Q: What is the target?

A: It is a formylglycine-generating enzyme family protein from Burkholderiales, possibly a single domain. The site is mostly loops plus a short stretch of strand, mixing aromatic, polar and charged side chains.

Q: The target sequence is MVLSDGSFQMGSREWSNSQPIHTVHIQSFVMGKYPVTQREWVAVMGNNPSHFSSGGDTCPVENVSWDDVQLFIQKLNAQTGHTYRLPSEAEWEYACRAGSTGKWCFGDDESEFQQYAWYDENSGDETHPVGKKKANGFGLYDMHGNVWEWCEDLWHPDYSGAPTTGQIWTDSSMGKTLARVLRGGCFNYNRFALAAYRNDDSPDGRFSNYGFRLAIASAR

The starting binder is MTIYEKVLEDVRAFLREYLEKHNLDNYGRDRLQGAAVRFIQAIYDAGLITLQEALEIFGEIRRIVKR

Folding the sequences together gives this model.
């Protein structure tokens, strides 16, 4: 999906790690409509690392570390000649919100969460084929639930000194850790996977609920 | 000591002891995380902690379980 440039309020009053709320200007870019699937991963890497395959190979690839994803992107770019990357954390939240200023992409009515997400109450504790829930206002699927999604950024425990553009935040001066950002919740997380909710893990961490989606700059 | 502080302290102690006693693989850790999150969600639903407090505890559960 090509996402138009825009400004949005990144962060949330609900949680200190998502503060301060700040204005970010996002340049136009391309975001994957879905998390990368097991079929797509196998086509590039020749193996399937995923724990869950009973729903078929259109389920998201999971059990991949940030480091594994970097290798996948390197191979994909070599094969295609494109410049695929992980989204920045700011790009991810902009895409997820799709103009929403509420807790979720659909606003603040938590009864709607089940329409958009595979989560602990409806997933049966496993991933599901991508794109089976309702799309957000930008036409993106599974931005809530299914798998946590790796972003390019290093983890920062709050937004003090955060970029105000969609650039990747790589300043390690805070950095006692090399942790990378995860977003969106997953199949065994609850409805409080807010648009602004942030997760992190070591770049070598692999779990059955970690996946990713791709981005490209749509124009220089 | 607030209810939040007591719950957080008890959850930390339980998870660390459970993980020390059991050699869980990553799938088992994911299941433990889910169970702990559901427990805290019930405490939130009962009105005993705020949403901000629950989100903090969810984050702490995740950090402990991932090791």
């Amino acid at each position: 999906m090509v996402l138009s440039d825009g400004s949005f309020q990144m962060g949330s009053r609900e949680w200190s790690n998502s503060q301060p709320i700040h204005t970010v200007h996002i340049q136009s870019f391309v975001m994957g409509k879905y998390p990368v699937t097991q079929r797509e991963w196998v086509a590039v890497m020749g193996n399937n690392p995923s724990h869950f395959s009973s729903g078929g190979d259109t389920c998201p690839v999971e059990n991949v570390s940030w480091d594994d994803v970097q290798l996948f992107i390197q191979k994909l770019n070599a094969q295609t000649g494109h410049t695929y990357r992980l989204p920045s954390e700011a790009e991810w939240e902009y895409a997820c919100r799709a103009g929403s200023t509420g807790k979720w992409c659909f606003g603040d009515d938590e009864s709607e969460f089940q329409q958009y997400a595979w989560y602990d109450e409806n997933s049966g504790d496993e991933t599901h084929p991508v794109g089976k829930k309702k799309a957000n206002g930008f036409g993106l699927y599974d931005m809530h639930g299914n798998v946590w999604e790796w972003c390019e950024d290093l983890w920062h425990p709050d937004y003090s000194g955060a970029p105000t553009t969609g650039q990747i935040w790589t300043d390690s001066s805070m950095g006692k850790t090399l942790a990378r950002v995860l977003r969106g919740g997953c199949f065994n997380y609850n409805r409080f996977a807010l648009a602004a909710y942030r997760n992190d893990d070591s770049p070598d961490g692999r779990f059955s609920n970690y996946g990713f989606r791709l981005a490209i700059a749509s124009a220089r | 000591m607030t209810i939040y502080e007591k719950v957080l302290e008890d959850v930390r102690a339980f998870l660390r002891e459970y993980l020390e006693k059991h050699n869980l693989d990553n799938y088992g850790r994911d299941r433990l995380q889910g169970a702990a999150v559901r427990f805290i969600q019930a405490i939130y639903d009962a009105g005993l902690i705020t949403l901000q407090e629950a989100l903090e505890i969810f984050g702490e559960i995740r950090r402990i379980v991932k090791r």

What are the comparisons based on?

A: Every structure and binding outcome here is a computed prediction, not a measurement. Each variant is built on and compared with the reference, the best design so far.

Q: Is D30Q+F58M a gain or a loss for binding?

A: The prediction is a wash, so the reference stays. In binder helix 2, Gln30 keeps the hydrogen bonds to target Ser208 but rests against Asn209 instead of Phe207. In helix 3, Met58 retains target Phe192 while giving up Tyr189 and Asn190.

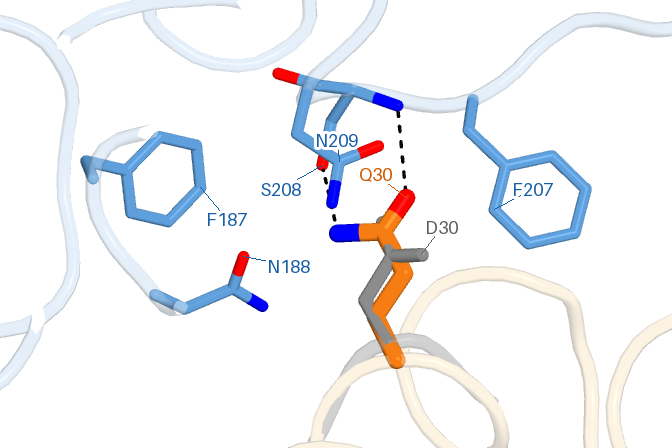
D30Q is shown near target Phe207, Ser208 and Asn209, with the old side chain gray, the new orange and target residues blue. Dashes in these pictures mark polar contacts in a single prediction; some don't hold up in repeat predictions, and the text doesn't count them.

Q: Is G59H+R62H favourable?

A: Yes, strongly so in the model, and it becomes the reference. Gly59 only grazes target Tyr197, whereas His59 lies against target Trp15 and Trp155 and hydrogen-bonds to Asn199, Asp200 and, through its backbone, Tyr197. His62 trades arginine's salt bridge with target Asp200 for a bond to that residue's backbone, and meets Tyr210. Filling the space beside the tryptophans plausibly helps, though neither replacement is tested alone.

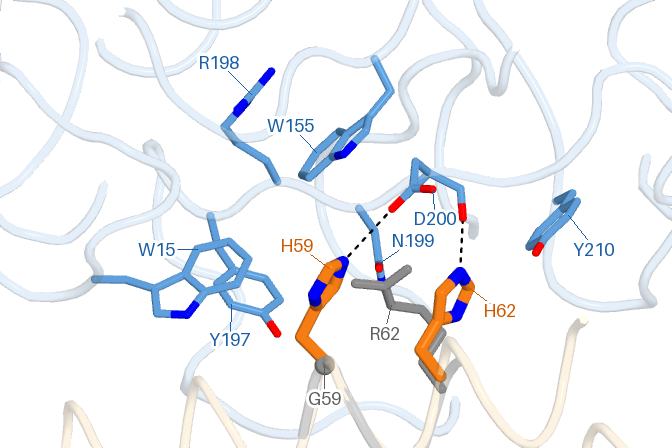
G59H+R62H is shown among target Trp15, Trp155, Asn199 and Asp200.

Q: Is binding diminished in R29D+E56S?

A: Yes, predicted binding falls. Asp29 still touches target Phe207, Ser56 keeps the hydrogen bond to target Trp15, and binder Gln52 gains contact with that tryptophan. These contacts do not explain the loss.

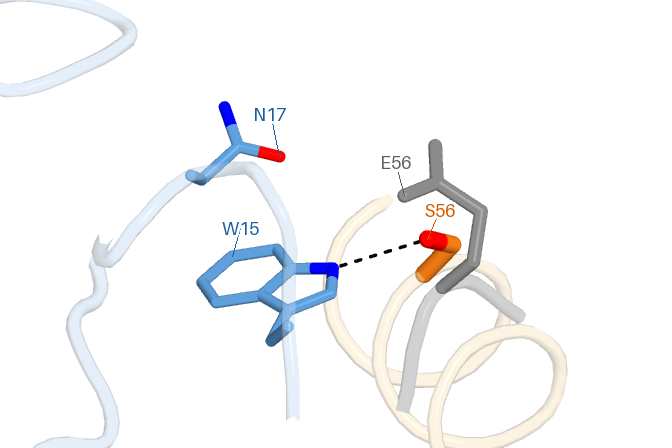
E56S is shown beside target Trp15 and Asn17.

Q: Does Q41T make the binder stick better?

A: Yes, it is predicted to, and it is carried forward. Thr41, in helix 2, keeps glutamine's hydrogen bond to target Asn190, while binder Val37 takes over the packing there. Binder Glu56 also settles against target Trp15. The shorter side chain may let the helix sit more snugly.

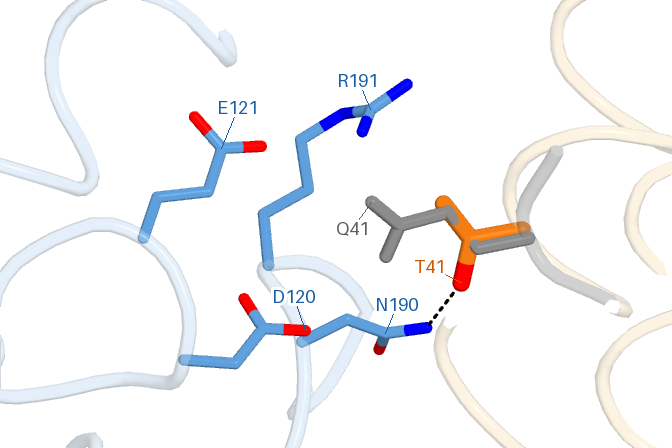
Q41T is shown near target Asn190 and Arg191.

Q: Is R29H a gain or a loss?

A: Neither, as computed, so Arg29 stays. Arginine leans on target Phe207 and histidine hardly reaches it, suggesting that this contact contributes little.

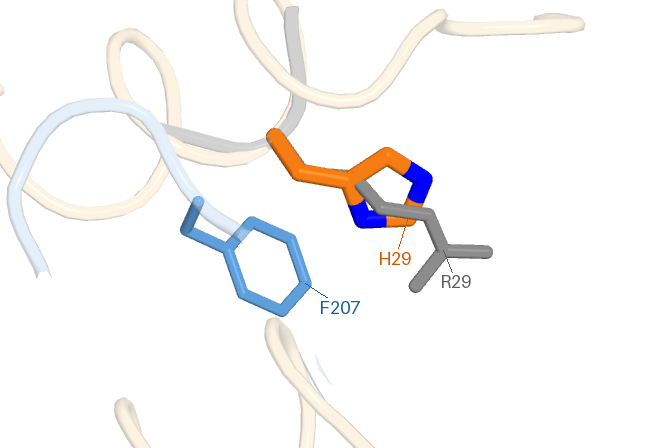
R29H is shown beside target Phe207.

Q: Is D30G+R67V a favourable change?

A: No, it is modelled as unfavourable. Gly30 loses aspartate's hydrogen bonds to target Ser208 and its contact with Phe207, and binder Asn26 lets go of target Arg206 and Phe207. Val67, at the binder's end, reaches those two residues but forfeits a salt bridge to target Asp200. Glycine may loosen helix 2, despite contacts gained elsewhere, but either replacement could be responsible.

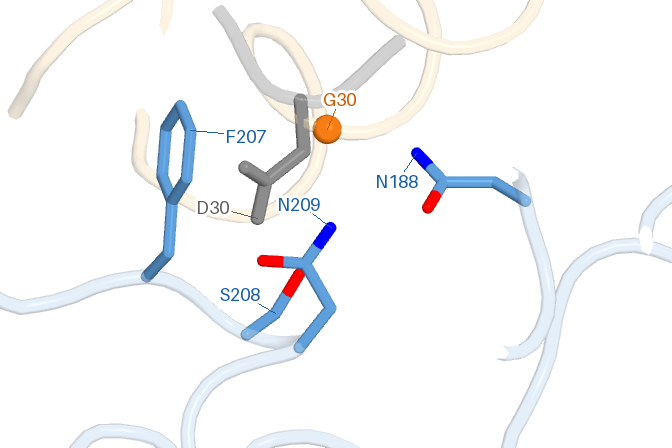
D30G is shown near target Asn188, Phe207 and Ser208.

Q: Does R29E diminish binding?

A: Yes, it is expected to. Glutamate touches target Phe207 just as arginine does. Since histidine is tolerated and both variants with an acid here lose, negative charge is a possible cause.

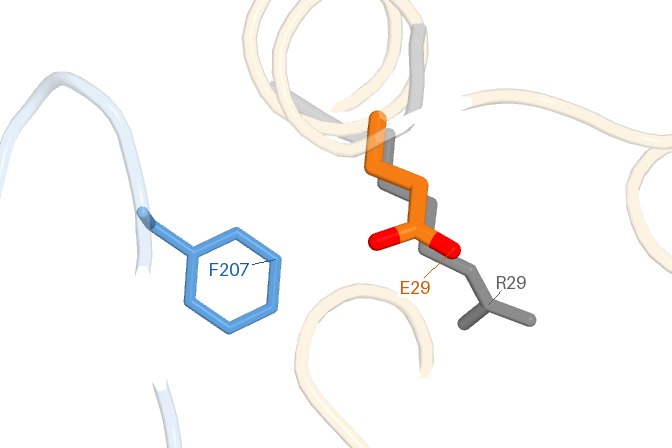
R29E is shown beside target Phe207.

Q: Does Q52E+H62M improve binding?

A: Yes, predicted binding improves, making this the reference. Glu52 keeps glutamine's contact with target Glu14. Met62 gives up target Tyr210 and the backbone bond to Asp200, and nestles among Trp148, Tyr189 and Tyr197. A flexible, nonpolar side chain plausibly suits that aromatic pocket, although its effect is not isolated.

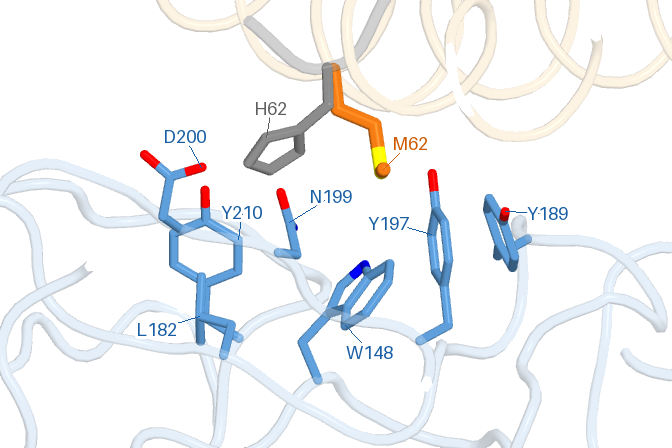
H62M is shown among target Trp148, Tyr189, Tyr197 and Asn199.

Q: Does R38K+K66R come out as a gain or a loss?

A: It comes out even in the prediction and is not kept. Lys38 moves closer to target Asp120. Arg66 keeps lysine's packing and adds a salt bridge to target Asp201 and hydrogen bonds to Asn199, Tyr210 and the Asp200 backbone. The cost of stripping water from these polar groups may offset the new bonds.

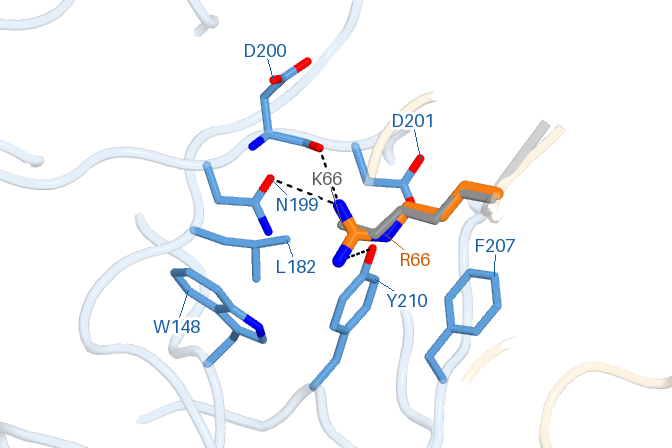
K66R is shown near target Asn199, Asp200, Asp201 and Tyr210.

Q: Is E52D favourable?

A: It is computed to be neutral, so Glu52 remains. The shorter aspartate only brushes target Glu14 and Trp15, suggesting that glutamate's closer contact with Glu14 is dispensable.

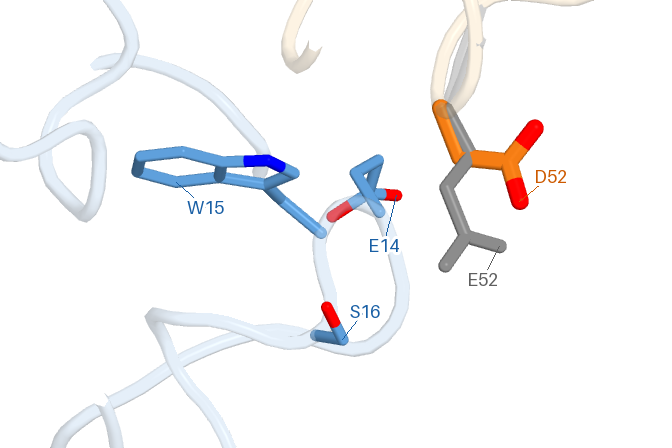
E52D is shown beside target Glu14 and Trp15.

Q: Is binding weakened in H59G+K66H?

A: Yes, the model has it weaker. Gly59 keeps its backbone bond to target Tyr197 but loses Trp15, Trp155 and Asp200, and binder Arg63 loses its salt bridge to that aspartate. His66 leaves target Asp201 and gains a hydrogen bond to Tyr210. This fits a useful role for His59, though the replacement at 66 may contribute.

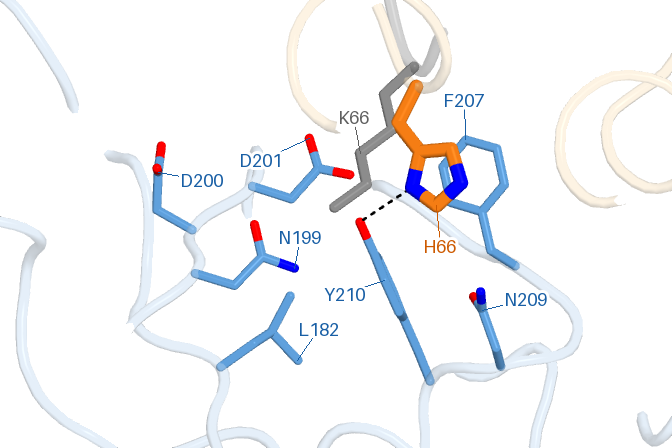
K66H is shown near target Asp201, Phe207 and Tyr210.

Q: Does Y27W+L55H make the binder hold more tightly?

A: No, predicted binding is far worse. Trp27 retains target His51 and Phe52 and adds Ser208. His55 stays against target Trp15 and Tyr197, exchanging Glu14 for Leu194. Burying a polar ring in leucine's place may be costly, but the bulkier Trp27 cannot be ruled out.

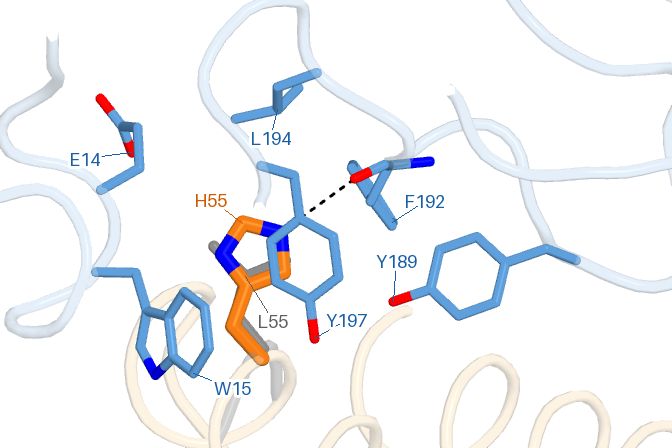
L55H is shown among target Trp15, Leu194 and Tyr197.

Q: Is R38K alone a gain or a loss?

A: Neither, by prediction, so Arg38 stays. Both positively charged side chains only skim target Asp120, which suggests a peripheral position.

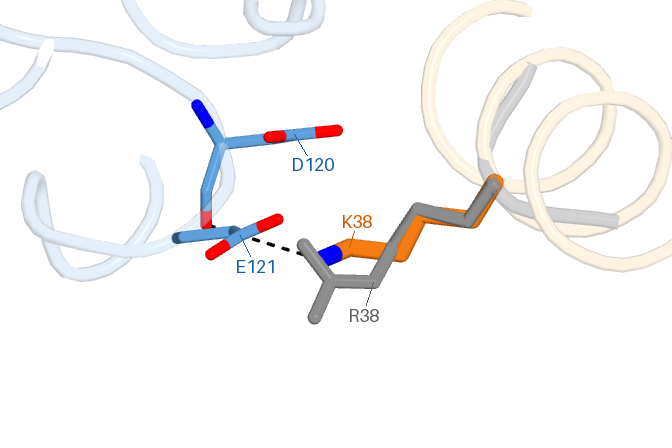
R38K is shown near target Asp120 and Glu121.

Q: Does Q33H+E52R favour binding?

A: No, the computed effect is unfavourable. His33, like glutamine, scarcely meets the target. Arg52 still touches target Glu14 but forms no salt bridge, despite the opposite charge. Binder Met62 loses target Tyr189 and Tyr197, which may outweigh new hydrogen bonds from binder Glu56 and His59.

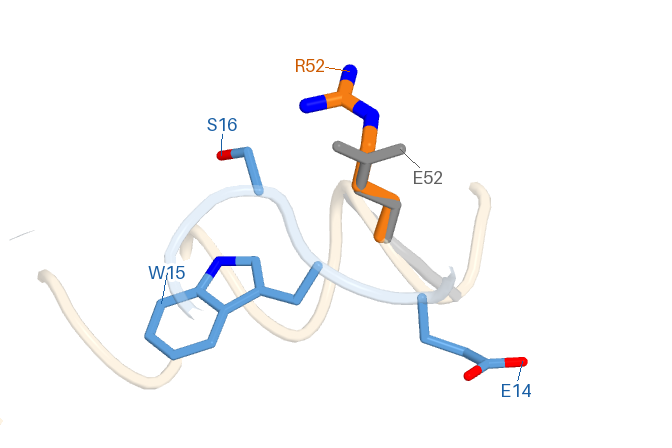
E52R is shown beside target Glu14, Trp15 and Ser16.

Q: Is binding diminished in L55W?

A: Yes, the predicted loss is large. Trp55 adds contacts with target Phe192 and Leu194, but its neighbours suffer: binder Leu51 loses target Glu14, binder Glu56 its bond to target Trp15, and binder His59 its contact with target Trp155. The backbone bond from position 55 to target Tyr197 also goes. The large ring probably wedges helix 3 out of place.

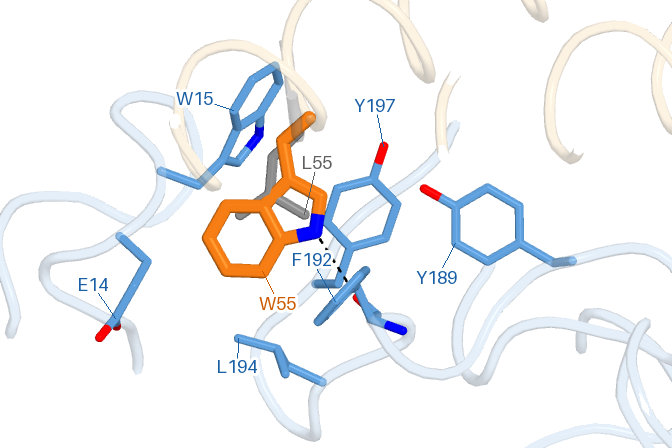
L55W is shown among target Trp15, Phe192, Leu194 and Tyr197.

Q: Which design is best overall?

A: The one carrying Q41T+Q52E+G59H+R62M, whose interface is confidently modelled and whose predicted binding is far better than the start's. Its sequence is MTIYEKVLEDVRAFLREYLEKHNLDNYGRDRLQGAAVRFITAIYDAGLITLEEALEIFHEIMRIVKR

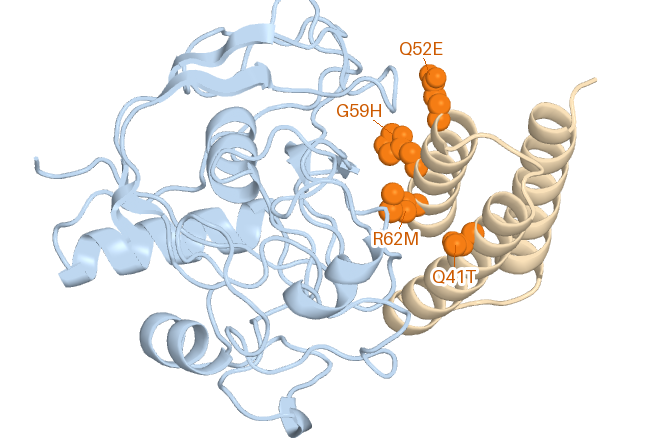
The final complex is shown with the target pale blue, the binder pale orange and the side chains of Q41T+Q52E+G59H+R62M as orange spheres.

Q: What does this target want from a binder?

A: The predictions favour a helix 3 that fits closely against the target's aromatic residues: compact, nonpolar Leu55 on Trp15 and Tyr197, the His59 ring between Trp15, Trp155 and Asp200, and flexible Met62 among Trp148, Tyr189 and Tyr197. Support for His59 and Met62 comes from paired replacements. On helix 2, they favour small, polar Thr41 at target Asn190 and a side chain at 30 that can hydrogen-bond to target Ser208.

They argue against tryptophan at binder position 55 and negative charge at 29, and, less certainly, against histidine at 55 and glycine at 30 or 59. Conservative replacements at 38 and 52 change little, and extra contacts alone do not ensure better predicted binding.